A nanobody against a helical surface of an Mrr domain protein

How does a binder cover a surface where aromatic and aliphatic side chains lie among charged ones? Burying the greasy groups is favorable, but any charge stripped of its water needs a partner in return. That is the problem at this largely helical site on a type IV restriction endonuclease Mrr domain-containing protein from Candidatus Wolfebacteria. The structures here, and every verdict on whether binding rises, falls or holds, are computed rather than measured.

The target sequence is: MTIFVSFFVAGNSGTVPHESISMRIIEHTLPDSIGVFGSWVALEDSELETLDVNSLIDHLISRLRAVSSGNSDAGAYHALMVGILEFIFYPNLINPVKELEINQGRKRIDISFDNGAPPDGFFYRLQHSFQIPCPYIFFECKNYSRDVSNPELDQMIGRLSPNRGRFGIIVCRNIEDEDAFLKRCADSYKDQHGLIVPLTDADITQILEQKKAGILHFEEDILTEKARKIMT

The starting nanobody is: QVQLVESGGGLVRTGGSLRLSCAASGSINEIFWAKWYRQAPGLQREWIATINDKGEARYASSVEGRFTGSRENEETVYLYLNNLEPEDTAVYYCEVNFQGSFDDYWGQGTQVTVSS

In silico complex, binder last:
């Protein structure tokens, strides 16, 4: 069985389009007749052309650790996150767009995906079981050494709308007091602004390690646990 | 409170058929999706079928073509077991997720025994 996996180099939407990294045709025999992992080519083309899935995972974790927090590395962090998120959420989230312009260019979303989740997937359940519109899944990247708080939530809320959806994810390096931040997310949710959940480097690293161990859908377990805390 | 009751198990001869039922009751009882599992003595619990929110089913290769999952209504799902063989002897469990809930619930199981 031939399964197609598509990977894109992050592009610049305001200049000459960057080339898409070639779609790679990968055939796999699956132990349980489900799931296929492909090669990913979003970071450094020459190194990634020879990586298998486990080597790709090790590379992504290493790159995440190597990016420093702070404004000077924010672009590198953002570019790395596009690739990591595409890998983690394949095939449920598709068609990544970096720096999506909205309101005729007056606002931007750091990363947007289309929601292609299957009926038993987390993002499908948000939309159809919990009635939280999310035809797109929005990510905001915060390369801070400090905890995110209300200003970052307010920024994400400003990107949500009835037509774009009421769900977003803030990816950040670390949250010292995550319980405090989740309570702020809960206030926003109860005030009808939207469902916003955080993912940290620790969360991302754990998800990647579980994928390397052959554990599927662990990213949805993390999102479900955080969403439960926010919504109840 | 939520109750989830499996029923329909029993003793049947090789080649026979059974219909298992998984029925929800209580304050939250609208099934969003359901999964069927089985566990033979000394073995790991095995996934065998999923029935999604639209009533569509998918199956493990070990039972495809012999077992059929269906949704009766919002509160009840079935698993039809056809052409049963002694290797199908197990306790059968349903796992359900309810509309608007993050929690998954398990039934207590129903025994299926297939004799030669």
């Amino acid at each position: 069985m031939t399964i197609f996996v598509s990977f894109f180099v992050a592009g610049n939407s305001g200049t000459v389009p960057h080339e898409s990294i070639s779609m790679r045709i990968i055939e796999h025999t699956l132990p349980d007749s489900i799931g296929v992992f492909g090669s990913w080519v979003a970071l450094e083309d020459s190194e990634l052309e020879t990586l298998d899935v486990n080597s790709l995972i090790d590379h992504l974790i290493s790159r995440l650790r190597a990016v420093s927090s702070g404004n000077s590395d924010a672009g590198a962090y953002h570019a790395l996150m596009v690739g990591i998120l595409e890998f983690i959420f394949y095939p449920n989230l598709i068609n990544p767009v970096k720096e999506l312009e909205i309101n005729q260019g007056r606002k931007r979303i750091d990363i947007s995906f289309d929601n292609g989740a299957p009926p038993d997937g987390f993002f499908y359940r948000l939309q159809h079981s919990f009635q939280i519109p999310c035809p797109y899944i929005f990510f905001e990247c915060k390369n801070y050494s400090r905890d995110v708080s209300n200003p970052e939530l307010d920024q994400m809320i400003g990107r949500l709308s009835p037509n774009r959806g009421r769900f977003g994810i803030i990816v950040c390096r670390n949250i010292e007091d995550e319980d405090a931040f989740l309570k702020r997310c809960a206030d926003s949710y109860k005030d009808q602004h939207g469902l916003i959940v955080p993912l940290t480097d620790a969360d991302i690293t754990q998800i990647l390690e579980q994928k390397k161990a052959g554990i599927l859908h662990f990213e949805e377990d993390i999102l479900t646990e955080k969403a439960r805390k926010i919504m109840t | 409170q939520v109750q989830l009751v499996e029923s329909g198990g029993g003793l049947v001869r090789t080649g026979g058929s059974l219909r298992l039922s998984c029925a929800a009751s209580g304050s939250i009882n609208e099934i969003f999706w359901a999964k069927w599992y089985r566990q033979a003595p000394g073995l790991q619990r095995e996934w065998i079928a999923t029935i999604n929110d639209k009533g569509e089913a998918r199956y493990a290769s070990s039972v495809e073509g012999r077992f059929t999952g269906s949704r009766e209504n919002e509160e009840t799902v079935y698993l039809y077991l056809n052409n049963l063989e002694p290797e199908d002897t197990a306790v059968y469990y349903c796992e359900v997720n309810f509309q608007g809930s993050f929690d998954d619930y398990w039934g207590q199981g129903t025994q299926v025994t297939v004799s030669s």

Numbering runs sequentially along each chain, without an antibody scheme. In the starting model, the binder's CDR3 sets Phe102 in a mostly hydrophobic patch and pairs Asp103 with target Arg228. CDR1 contributes the rings of Phe32 and Trp33, while in CDR2 Asp53 meets target Tyr124 and Arg58 forms a salt bridge with target Asp120. Each candidate is built on and compared with the reference, the best design so far, initially this one.

The first candidate, p.Phe102Ala, binds far less favorably than the reference in the modelled complex. Phe102 rests against target Phe122, Phe130, Thr224, Ala227 and Met231, whereas the alanine variant cannot be placed reliably. A methyl group presumably leaves too much of that patch uncovered.

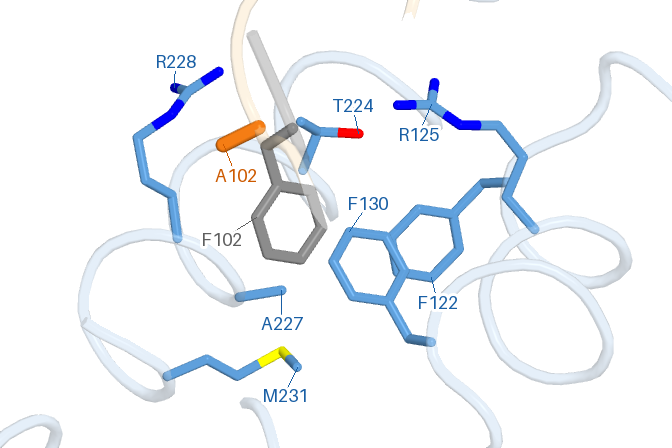
Binder p.Phe102Ala is overlaid on the reference pose, with the old side chain gray, the new one orange and target residues, including Phe122, Phe130 and Met231, blue. In every panel, a dashed line is a polar contact in that particular model; the text counts only contacts that most of the models share.

For p.Asp103Pro, predicted affinity declines steeply. The reference has a salt bridge from this position to target Arg228, and the variant has no dependable pose. Proline both removes the charge and restricts the CDR3 backbone, and either could be responsible.

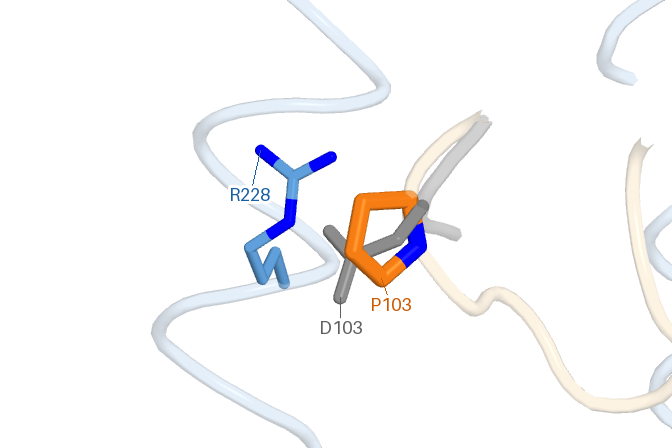
Binder p.Asp103Pro is overlaid on the reference pose beside target Arg228.

Following p.Asp53Met with p.Asp103Gln, the target is expected to be bound much worse. Asp53 lies against target Tyr124 and hydrogen-bonds to it, a bond methionine is poorly suited to keep, and neutral glutamine cannot form the salt bridge to target Arg228. No convincing complex emerges, and the two effects cannot be separated.

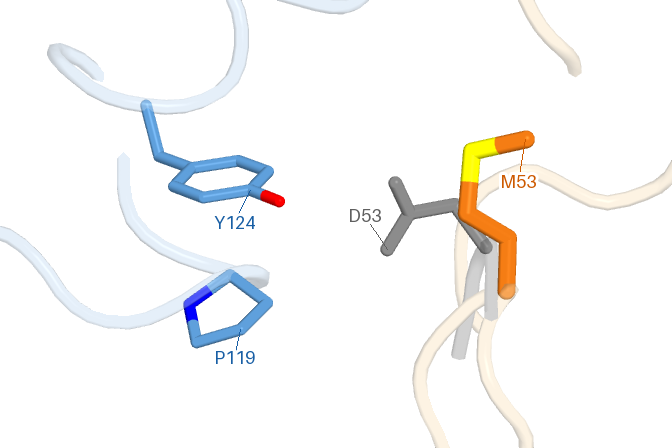
Binder p.Asp53Met is shown with target Pro119 and Tyr124.

The computed result for p.Asn97Glu is much weaker binding. Asn97, in CDR3, only grazes target Arg125. An acid near an arginine sounds attractive, yet the variant finds no trustworthy placement, and so slight a contact does not explain the loss.

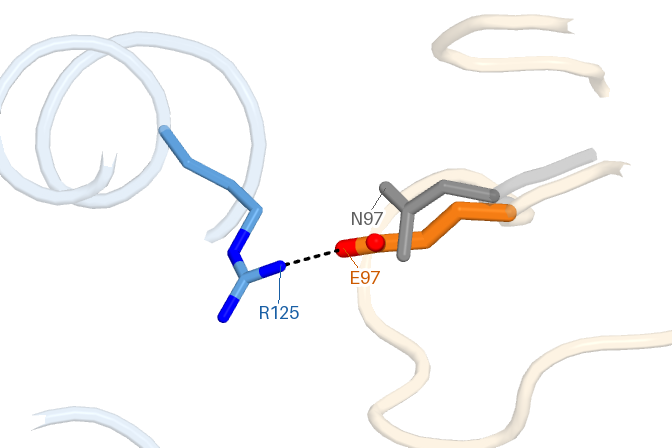
Binder p.Asn97Glu is shown beside target Arg125.

The candidate combining p.Asn97His and p.Asp103Asn is predicted to perform far worse than the reference. A bulkier ring replaces the amide near target Arg125, and position 103 keeps roughly its shape but loses the charge that paired with target Arg228. Either might be costly, but the pose is too uncertain to read new contacts.

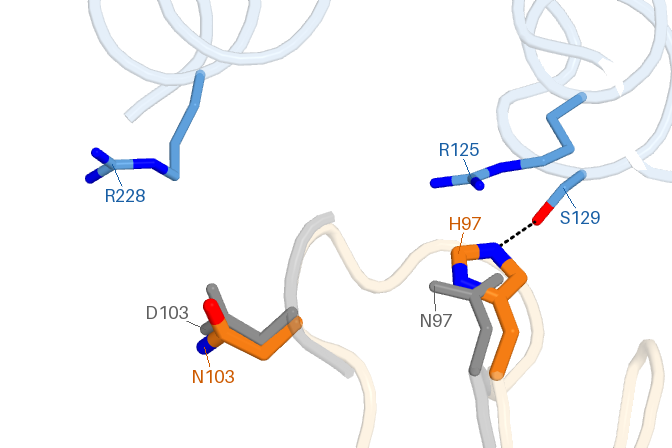
Binder p.Asn97His and p.Asp103Asn appear with target Arg125, Ser129 and Arg228.

With p.Asp53Leu and p.Phe102Met together, the result is a large loss in modelled binding. Leucine's side chain cannot hydrogen-bond to target Tyr124, and methionine offers the hydrophobic patch a flexible chain in place of a flat ring. Both are plausible liabilities, though neither is isolated and the variant has no well-defined position on the target.

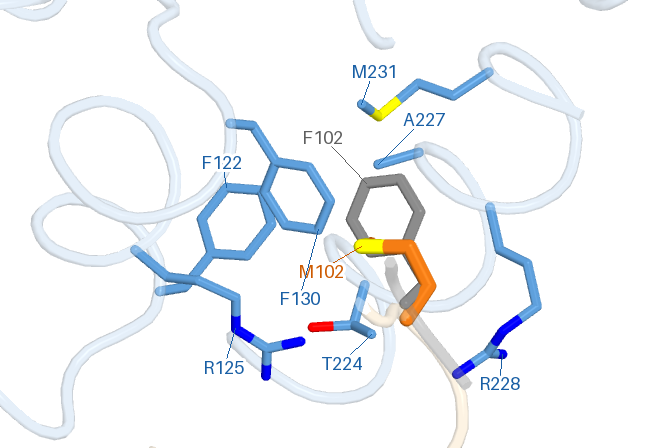
Binder p.Phe102Met is shown among target residues including Phe122, Phe130 and Met231.

In the calculated complex, p.Phe32Leu binds far less favorably than the reference. The CDR1 phenylalanine lies across target Tyr124, Arg125, His128 and Ser129, and with leucine no reliable arrangement is found. Hydrophobicity alone seems insufficient here, perhaps because this stretch of helix suits a broad, flat ring.

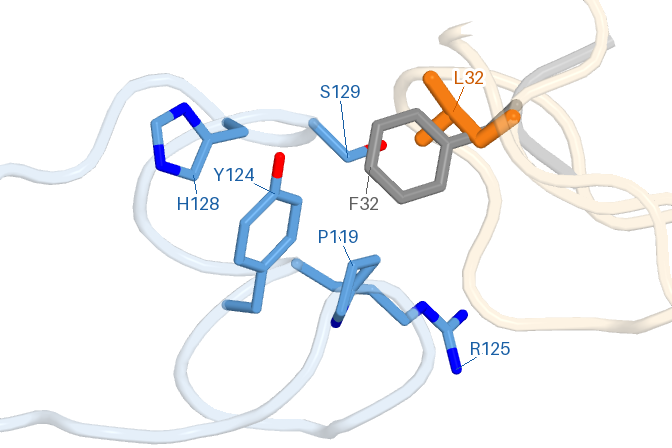
Binder p.Phe32Leu is overlaid on the reference pose near target Tyr124, Arg125, His128 and Ser129.

For p.Phe102Tyr, predicted affinity falls sharply. Tyrosine only adds a hydroxyl to the ring that sat against target Phe130, Met231 and their neighbors, yet the binding mode becomes uncertain. The likely cost is pushing a polar tip into nonpolar surroundings without room or a partner for it.

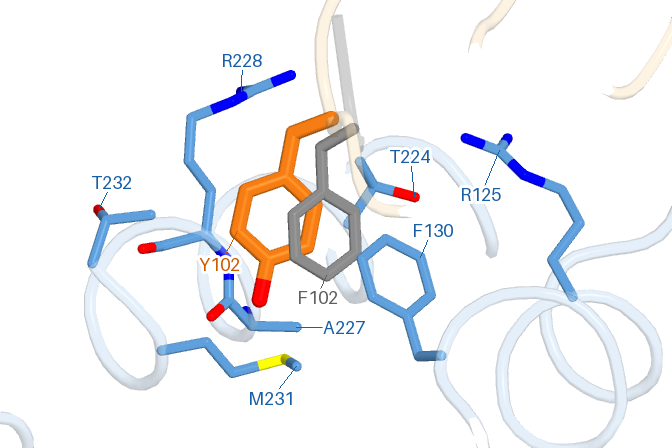
Binder p.Phe102Tyr is overlaid on the reference pose near target Phe130, Ala227, Arg228 and Met231.

Following p.Phe102Trp, the target is expected to be bound better, and this candidate becomes the reference. The indole keeps all of phenylalanine's partners and also reaches target Arg125, Leu126 and Arg228, with a backbone hydrogen bond to Arg228. Taken with alanine, methionine and tyrosine, this suggests that the patch rewards a broad, largely nonpolar aromatic face.

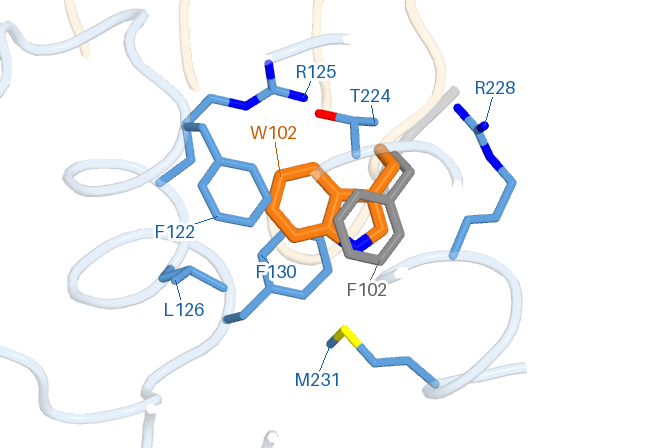
Binder p.Phe102Trp is shown with target residues including Phe122, Leu126, Phe130 and Arg228.

Computed binding is weaker for p.Gln99Glu with p.Asp104Ser, both in CDR3. In the Trp102 reference, Gln99 hydrogen-bonds to the backbone of target His128 and Ser129 and leans on Ser129, whereas glutamate keeps only the packing. Asp104 brushes target Arg125, and serine makes no lasting contact. An unpartnered charge at 99 may be unfavorable, but the pair leaves the cause open, and neither substitution is kept.

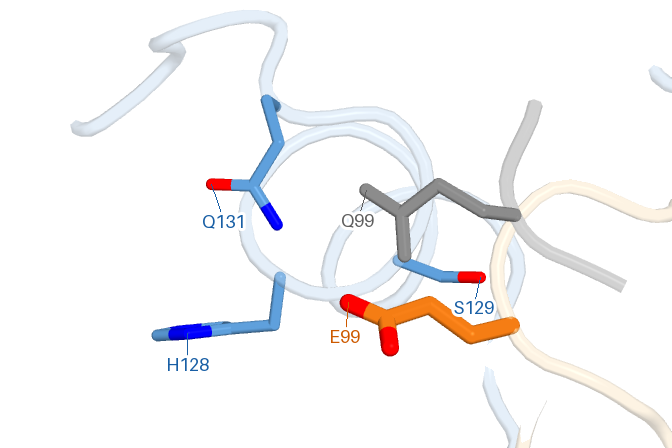
Binder p.Gln99Glu is shown with target His128, Ser129 and Gln131.

The candidate carrying p.Asp53Met and p.Asp103Tyr is predicted to perform far worse than the reference. It gives up the carboxylates that engaged target Tyr124 and Arg228, and yields no credible pose. Trp102 apparently cannot compensate for this double change.

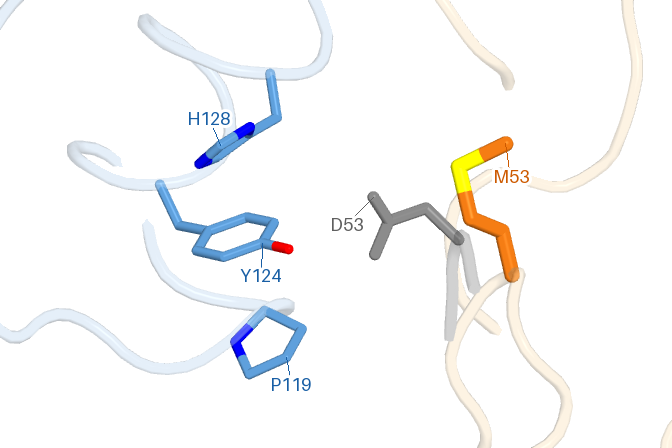
Binder p.Asp53Met is shown with target Pro119, Tyr124 and His128.

With p.Trp33Tyr and p.Gln99Met, the result is a gain in modelled binding, and both are carried forward. Tyr33 sits against target Asp120 as tryptophan did. Met99 keeps the packing against target Ser129 without glutamine's hydrogen bonds, so those appear dispensable in this setting. A neutral side chain may suit the spot better than glutamate, but the contacts do not explain the gain, and neither substitution can be credited alone.

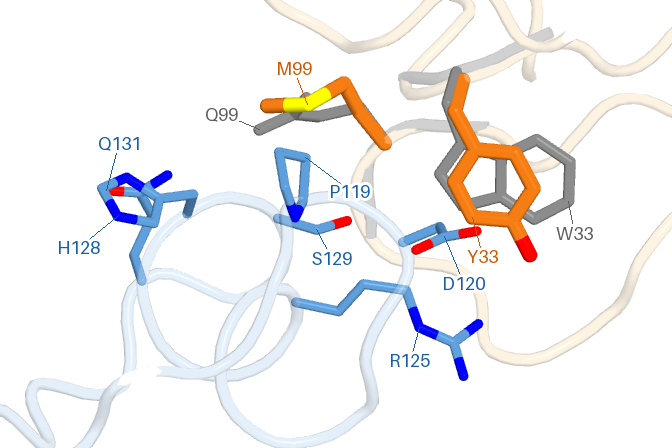
Binder p.Trp33Tyr and p.Gln99Met appear with target residues including Asp120, Arg125 and Ser129.

The candidate with p.Asn52Ser and p.Asp104Ile is modelled to bind more favorably than the reference, and replaces it. Ser52 in CDR2 touches target Pro119 as asparagine did, and Ile104, like the aspartate, only skims target Arg125. The new contact is elsewhere, as binder Tyr33 now packs against Arg125. That hints at a small resettling of the interface, which either substitution could cause.

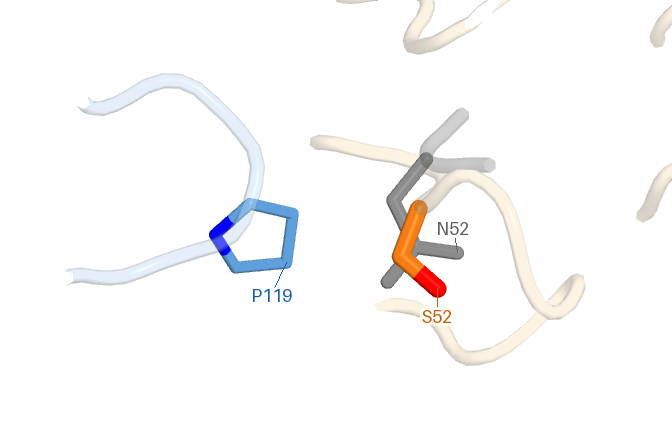
Binder p.Asn52Ser is shown beside target Pro119.

For p.Asn97Lys, predicted affinity drops greatly, and the reference stands. Asparagine's glancing contact with target Arg125 gives way to a complex with no settled geometry. Repulsion from the arginine cannot be the general explanation, since glutamate also fares badly. Asn97 may instead support the shape of CDR3 in a space that tolerates larger side chains poorly.

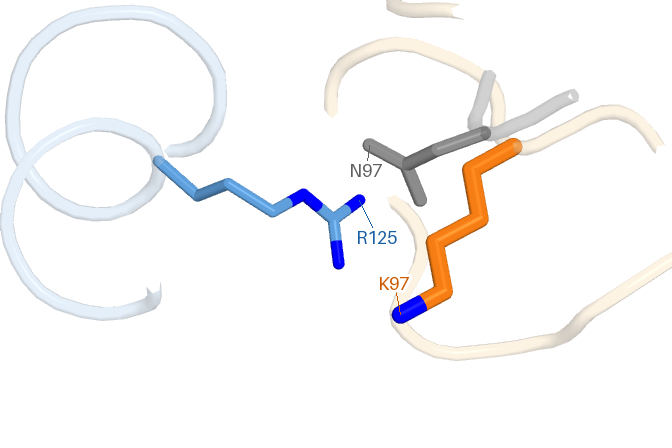
Binder p.Asn97Lys is shown beside target Arg125.

The best design overall carries p.Trp33Tyr, p.Asn52Ser, p.Gln99Met, p.Phe102Trp and p.Asp104Ile. It is predicted to bind far better than the starting nanobody, with a confidently modelled interface.

Its sequence is: QVQLVESGGGLVRTGGSLRLSCAASGSINEIFYAKWYRQAPGLQREWIATISDKGEARYASSVEGRFTGSRENEETVYLYLNNLEPEDTAVYYCEVNFMGSWDIYWGQGTQVTVSS

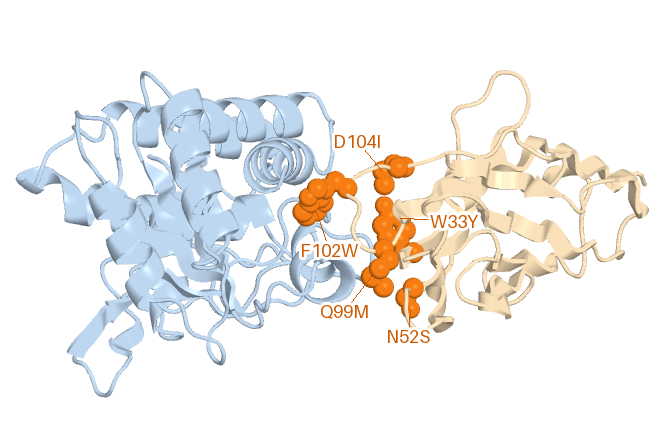
The whole final complex is shown with the target pale blue, the binder pale orange and side chains that differ from the start as orange spheres.

For this target, the predictions favor aromatic anchors flanked by polar partners. Binder position 102 does best as tryptophan, spread over the patch around target Phe122, Leu126, Phe130 and Met231, and position 32 prefers phenylalanine to leucine along the helix from target Tyr124 to Ser129. The favored design keeps Asp103 opposite target Arg228, offers hydrogen bonds from Asp53 and Lys54 to target Tyr124, and pairs Lys35 and Arg58 with target Asp120. Tyr33 with Met99, and Ser52 with Ile104, are supported only as pairs.

The predictions argue against shrinking either anchor, adding a hydroxyl at 102, or putting a larger or charged residue in place of Asn97, however slight its contact looks. They also favor leaving Asp53 and Asp103 alone, although Asp53 is only ever changed alongside another residue, and the sole single substitution at 103 is proline.